Reading mutations in a nanobody against an Rha family transcriptional regulator

Target, an Rha family transcriptional regulator from Enterobacterales (possibly a single domain): MQSTTKSLLDDQLVDMKFIVNYSGMTDKWFYKLMKLNRFPKGIKLGSNRRWFKSEVEAWFQERVDESPK

Starting nanobody: QVQLVESGGGLVQAEGSLRLSCLVSGDAGRILSMGWYRQAPGKQREFVARIFGETLIEYADSVRGRFTISKDNSKKTLYLQMGSLQPEDTAVYYCRLRSYTVYWGQGTQVTVSS

Predicted complex (target, then binder):
């Protein structure tokens, strides 16, 4: 079930560079996860790929919530 | 404004099956993930299964191959089909929805007898 909300005024598109800089992981690592269907594929805009910032943050937050001490 | 109501729990013999349902009511806005967690007596709540977005499905290793998560957008319902149930699967199962905030259901008890 997916819907949009207008209350997320800062929900903008980010690219792989943003994700890499935020996480400290490599782009190759994320592309591998996408192939394995373990990281969201985002949206294609022409030859470029973008993700909603909230989607990326949620993906990381799920990992934070589940990380052992 | 969002409510999650789980159903379908109960008592089942080992190797049995159950299907849990979670009805989403109210306006959730942008739903980023939906999933199931469980908490056995004396243990911390643990992740069971999740649909991230529409197509990214993840399972805990302990349930992979035995449980199947799915959803029906027209019925606003998340499902967990549980097969090959073992006594270790005994727990309260919680529906969880992440939008810009997280919502939890009240839980449904699953008890697997040996």
């Amino acid at each position: 079930m997916q819907s949009t909300t207008k209350s997320l005024l800062d929900d903008q598109l980010v690219d792989m560079k943003f994700i890499v800089n935020y996480s400290g992981m490599t782009d190759k690592w994320f592309y591998k996860l996408m192939k394995l269907n373990r990281f969201p594929k985002g949206i294609k805009l022409g030859s470029n790929r973008r993700w909603f910032k909230s989607e990326v943050e949620a993906w990381f937050q799920e990992r934070v919530d589940e990380s052992p001490k | 404004q969002v409510q999650l109501v789980e159903s379908g729990g109960g008592l089942v013999q080992a190797e049995g099956s159950l299907r849990l349902s979670c009805l989403v009511s109210g306006d959730a806005g942008r739903i980023l993930s939906m999933g199931w967690y469980r908490q056995a007596p004396g243990k911390q709540r643990e992740f069971v299964a999740r649909i991230f977005g529409e197509t990214l499905i993840e399972y805990a290793d302990s349930v992979r191959g035995r449980f199947t998560i799915s959803k029906d957008n027209s019925k606003k319902t998340l499902y967990l089909q549980m097969g090959s149930l073992q006594p270790e699967d005994t727990a309260v199962y919680y529906c969880r929805l992440r939008s810009y905030t997280v919502y939890w259901g009240q839980g449904t008890q699953v008890t697997v007898s040996s």

The site centres on a helical stretch of the target from S54 to E66, rich in charged side chains. Beside it lie the N37 to P40 loop, D11 and the chain ends. Residues are numbered sequentially along each chain, with no antibody numbering scheme. All structures and binding outcomes here are computed predictions, with no measurements behind them. Every mutation is in the nanobody and is compared with the current lead, initially the starting sequence.

Q: What does S33A in CDR1 do?

A: Predicted affinity increases, and this design becomes the current lead. S33 hydrogen-bonds to target E62, whereas A33 packs against it. Nanobody L32 loses contact with target S54, and nanobody F52 with target P40. Since nanobody arginines already pair with E62, a hydroxyl here may not repay the cost of shedding its water.

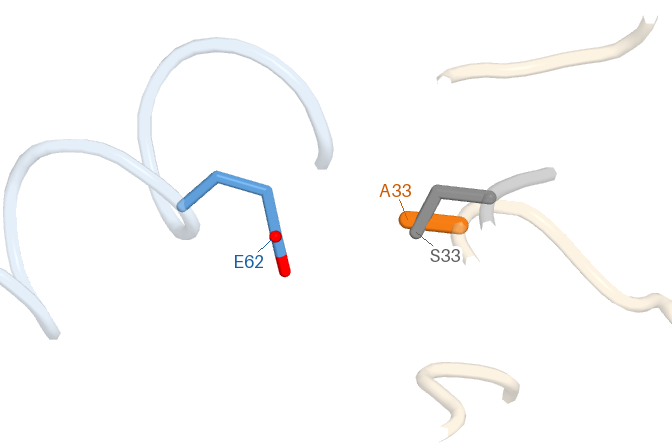
S33A beside target E62, with the old side chain gray, the new one orange and target residues blue. Only one of the repeated predictions is pictured each time, with dashes for its possible hydrogen bonds; the text counts only contacts that most of the models share.

Q: How do I31F and M34Q, both in CDR1, fare together?

A: The design scores level with the current lead, which stays. I31 rests against target M1, but F31 finds no lasting partner, and position 34 has none before or after. The pose shifts, and the M1 contact appears dispensable.

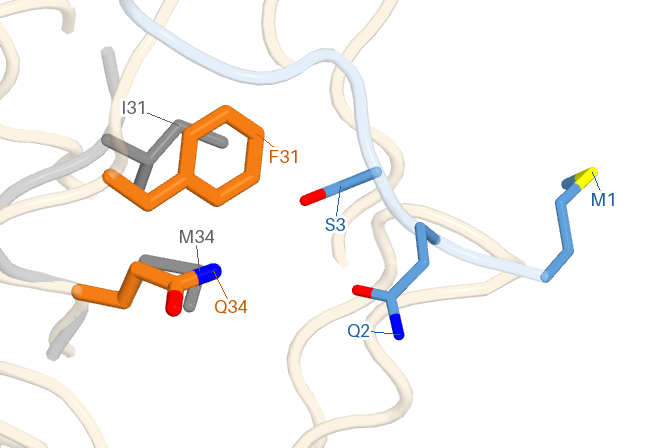
I31F and M34Q with target M1, Q2 and S3.

Q: What follows from G26Q in CDR1 with R50Y in CDR2?

A: Predicted affinity decreases sharply, and no reliable binding arrangement emerges. G26 has no regular target contact, while R50 forms salt bridges with target E62 and E66, despite lying near the positive R63. Losing that charge is the likelier cause, although replacing a flexible glycine could also disturb CDR1.

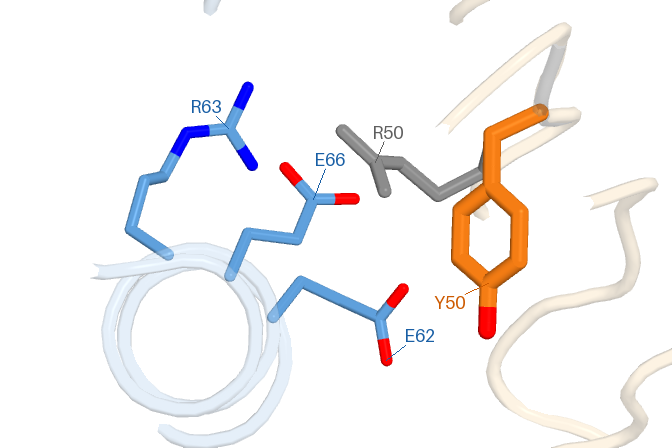
R50Y laid onto the earlier design's pose, with target E62, R63 and E66.

Q: What about I31V alone?

A: It is predicted to be harmless, with no clear gain, and is not kept. The shorter side chain trades contact with target M1 for Q2, again suggesting that little depends on this chain end.

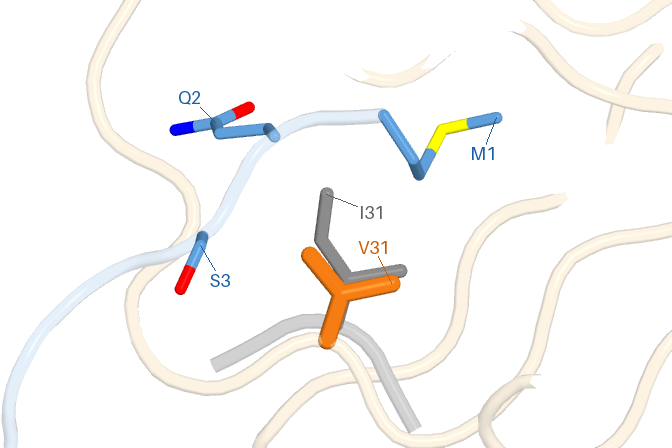
I31V near target M1, Q2 and S3.

Q: How does F52W in CDR2 compare?

A: It scores far below the current lead and cannot be placed confidently on the target. F52 nestles against target E55, A58, W59 and E62. Tryptophan is also aromatic, but its larger ring system probably does not fit this space.

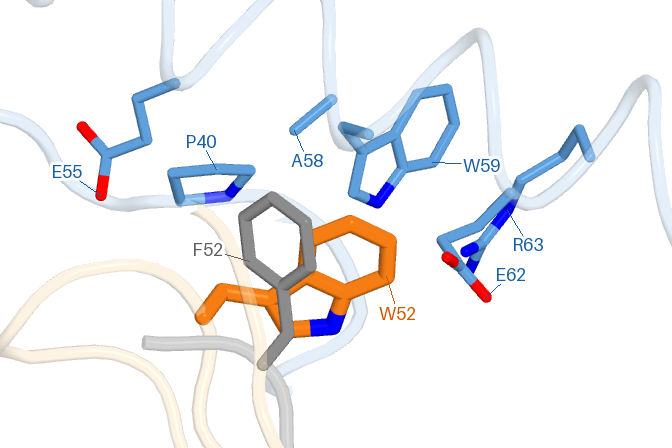
F52W among target P40, E55, A58, W59, E62 and R63.

Q: What is the effect of R96L in CDR3?

A: The mutation is predicted to be very harmful, leaving no dependable pose. R96 makes salt bridges with target E62 and D65. Leucine cannot, and presumably leaves these acidic groups facing a greasy side chain.

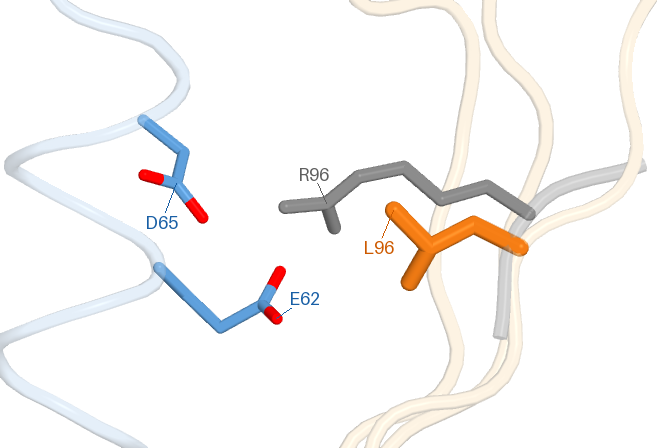
R96L opposite target E62 and D65.

Q: And R98W, further along CDR3?

A: Predicted affinity decreases steeply, and the complex becomes uncertain. R98 lies against target Q61 and E62 and pairs its charge with E62 and D65. Tryptophan offers surface for packing but no positive charge, and its bulk may also interfere.

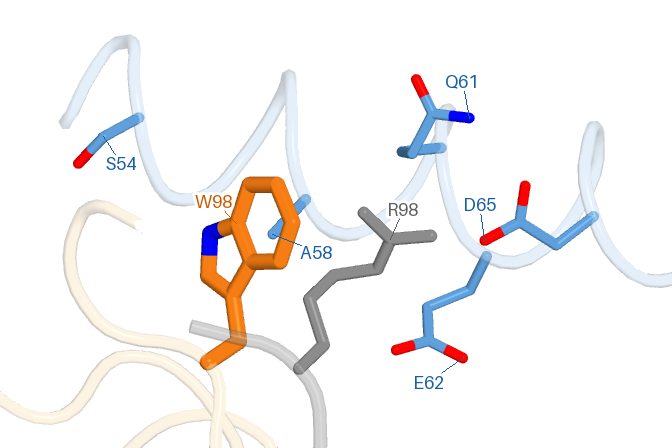
R98W with target S54, A58, Q61, E62 and D65.

Q: What do A28T and G29E do in CDR1?

A: Predicted affinity is essentially unchanged, so neither is carried forward. Unlike A28, T28 makes a backbone hydrogen bond with target S3. G29 grazes target Q2, S3 and T4, and E29 only brushes T4. An added bond to a possibly mobile chain end need not count for much.

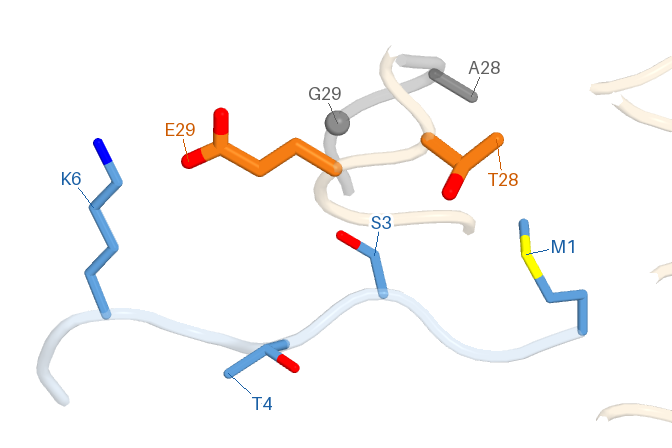
A28T and G29E near target M1, S3, T4 and K6.

Q: How does E58M in CDR2 turn out?

A: This design scores well below the current lead and has no convincing pose. Nanobody E58 forms a salt bridge with target R63, which methionine cannot replace. A nonpolar side chain may be poorly suited to such charged surroundings.

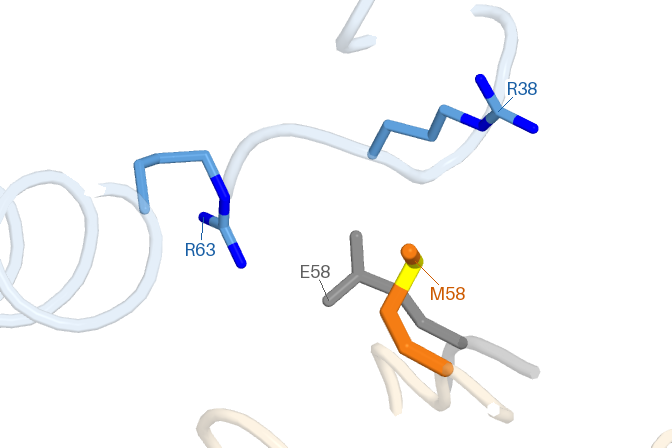
E58M beside target R38 and R63.

Q: What happens when I31V is combined with L56I in CDR2?

A: The pair is predicted to be helpful, and the design becomes the current lead. V31 has no stable contact, giving up target M1, while I56 covers the same target residues as L56, N37 through P40. Nanobody F52 regains target P40, and framework Y37 loses its hydrogen bond to target E66. Because I31V alone made no difference, L56I probably contributes, perhaps through a better fit to the loop, but it is not tested alone.

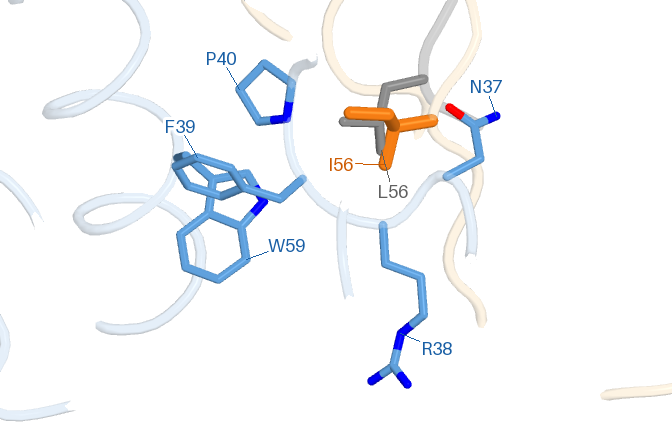
L56I against target N37, R38, F39, P40 and W59.

Q: What comes of the charge reversal E58R?

A: It scores above the current lead and takes its place. The salt bridge to target R63 goes, but R58 packs against R63 despite their like charges and forms a salt bridge with E66. Nanobody R50 lets go of target E62, while T55 adds a hydrogen bond to target N37 and R96 packs against target D65. Taken with E58M, this suggests that position 58 needs a charged partner, which either sign can find here.

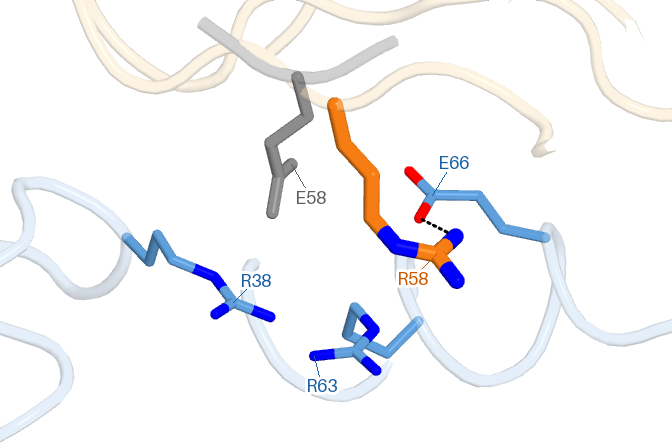
E58R with target R38, R63 and E66.

Q: How does F52L perform?

A: Predicted affinity decreases, so F52 stays. Leucine still touches target P40, A58 and W59 but no longer reaches E55 or E62. Nanobody R50 gains packing on target E66, and framework Q44 loses target K69. Leucine seems to underfill the space that tryptophan may overfill.

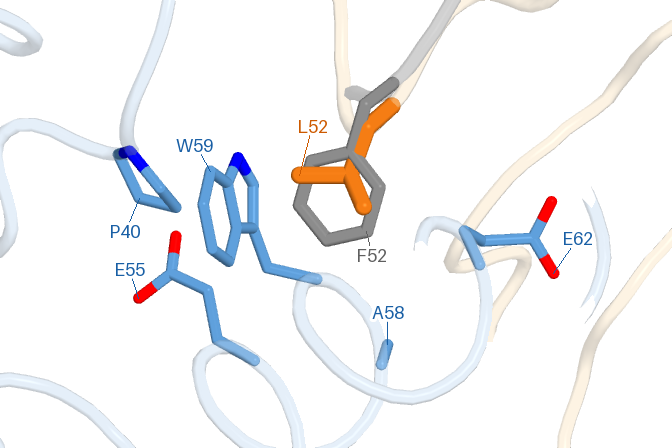
F52L among target P40, E55, A58, W59 and E62.

Q: What does D27N in CDR1 change?

A: The design scores about the same, and the current lead stands. D27 only skims target Q2, and N27 makes no persistent contact, so the charge appears to matter little.

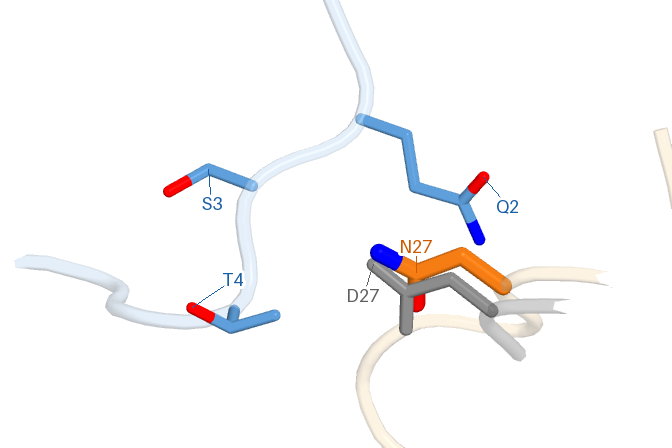
D27N near target Q2, S3 and T4.

Q: What is the result of I56L together with R98Q?

A: The combination is predicted to be strongly harmful, with no trustworthy pose. I56 lines the target's N37 to P40 loop, while R98 packs against target A58, Q61 and E62 and bridges to E62 and D65. Earlier leads accommodate L56, so suspicion falls mainly on glutamine, which is polar but uncharged.

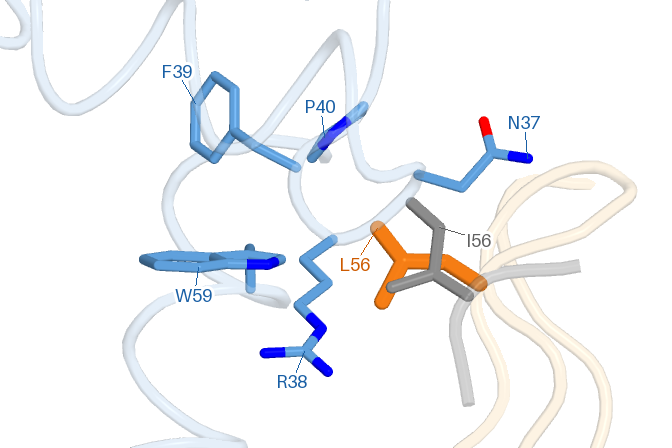
I56L beside target N37, R38, F39, P40 and W59.

Q: How does R98L fare alone?

A: It scores far below the current lead, and its placement is unresolved. Leucine could offer packing but cannot reproduce the salt bridges to target E62 and D65. The replacements tried at 98 differ in size and polarity, yet all lack positive charge, which is the likely common cause.

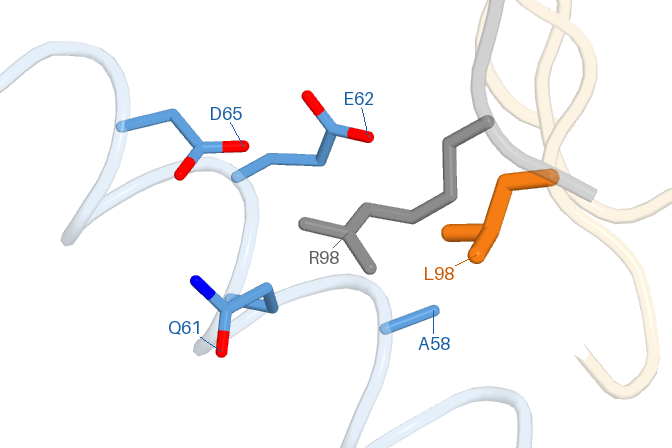
R98L opposite target A58, Q61, E62 and D65.

Q: What do F52V and R96N do together?

A: Predicted affinity decreases greatly, and no credible complex forms. Valine is much smaller than the ring that spans target P40, E55, A58, W59 and E62, and asparagine lacks the charge that pairs R96 with target E62 and D65. Both positions are sensitive in other designs, so either mutation could be responsible.

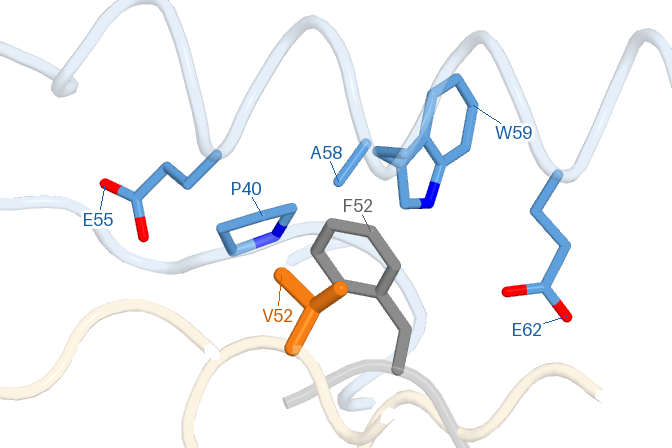
F52V with target P40, E55, A58, W59 and E62.

The best design overall carries I31V, S33A, L56I and E58R. It scores far above the starting nanobody, and its interface is predicted with confidence.

Final nanobody: QVQLVESGGGLVQAEGSLRLSCLVSGDAGRVLAMGWYRQAPGKQREFVARIFGETIIRYADSVRGRFTISKDNSKKTLYLQMGSLQPEDTAVYYCRLRSYTVYWGQGTQVTVSS

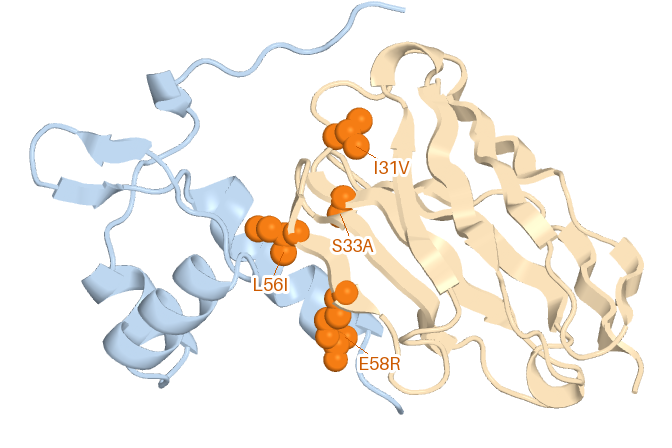
The whole final complex, with the target pale blue, the nanobody pale orange and side chains that differ from the start as orange spheres.

The predictions favor a binder that meets the target's acidic helix with arginines: R96 and R98 for E62 and D65, and R50 and R58 for E66. The evidence is firmest at 96 and 98, since position 50 changes only alongside another mutation. Position 58 also works with glutamate, though less well.

Next to this charged patch, the predictions favor close nonpolar fit: phenylalanine at 52 against target P40, A58 and W59, a small alanine at 33 against target E62, and probably isoleucine at 56 along the N37 to P40 loop. Nanobody R30 and T55 add polar contacts with target D11 and N37, but their importance is untested.

The changes to avoid are uncharged replacements for the interface arginines, methionine at 58, and larger or smaller side chains at 52. Reworking CDR1 contacts with the target's N-terminus brings little predicted benefit on its own.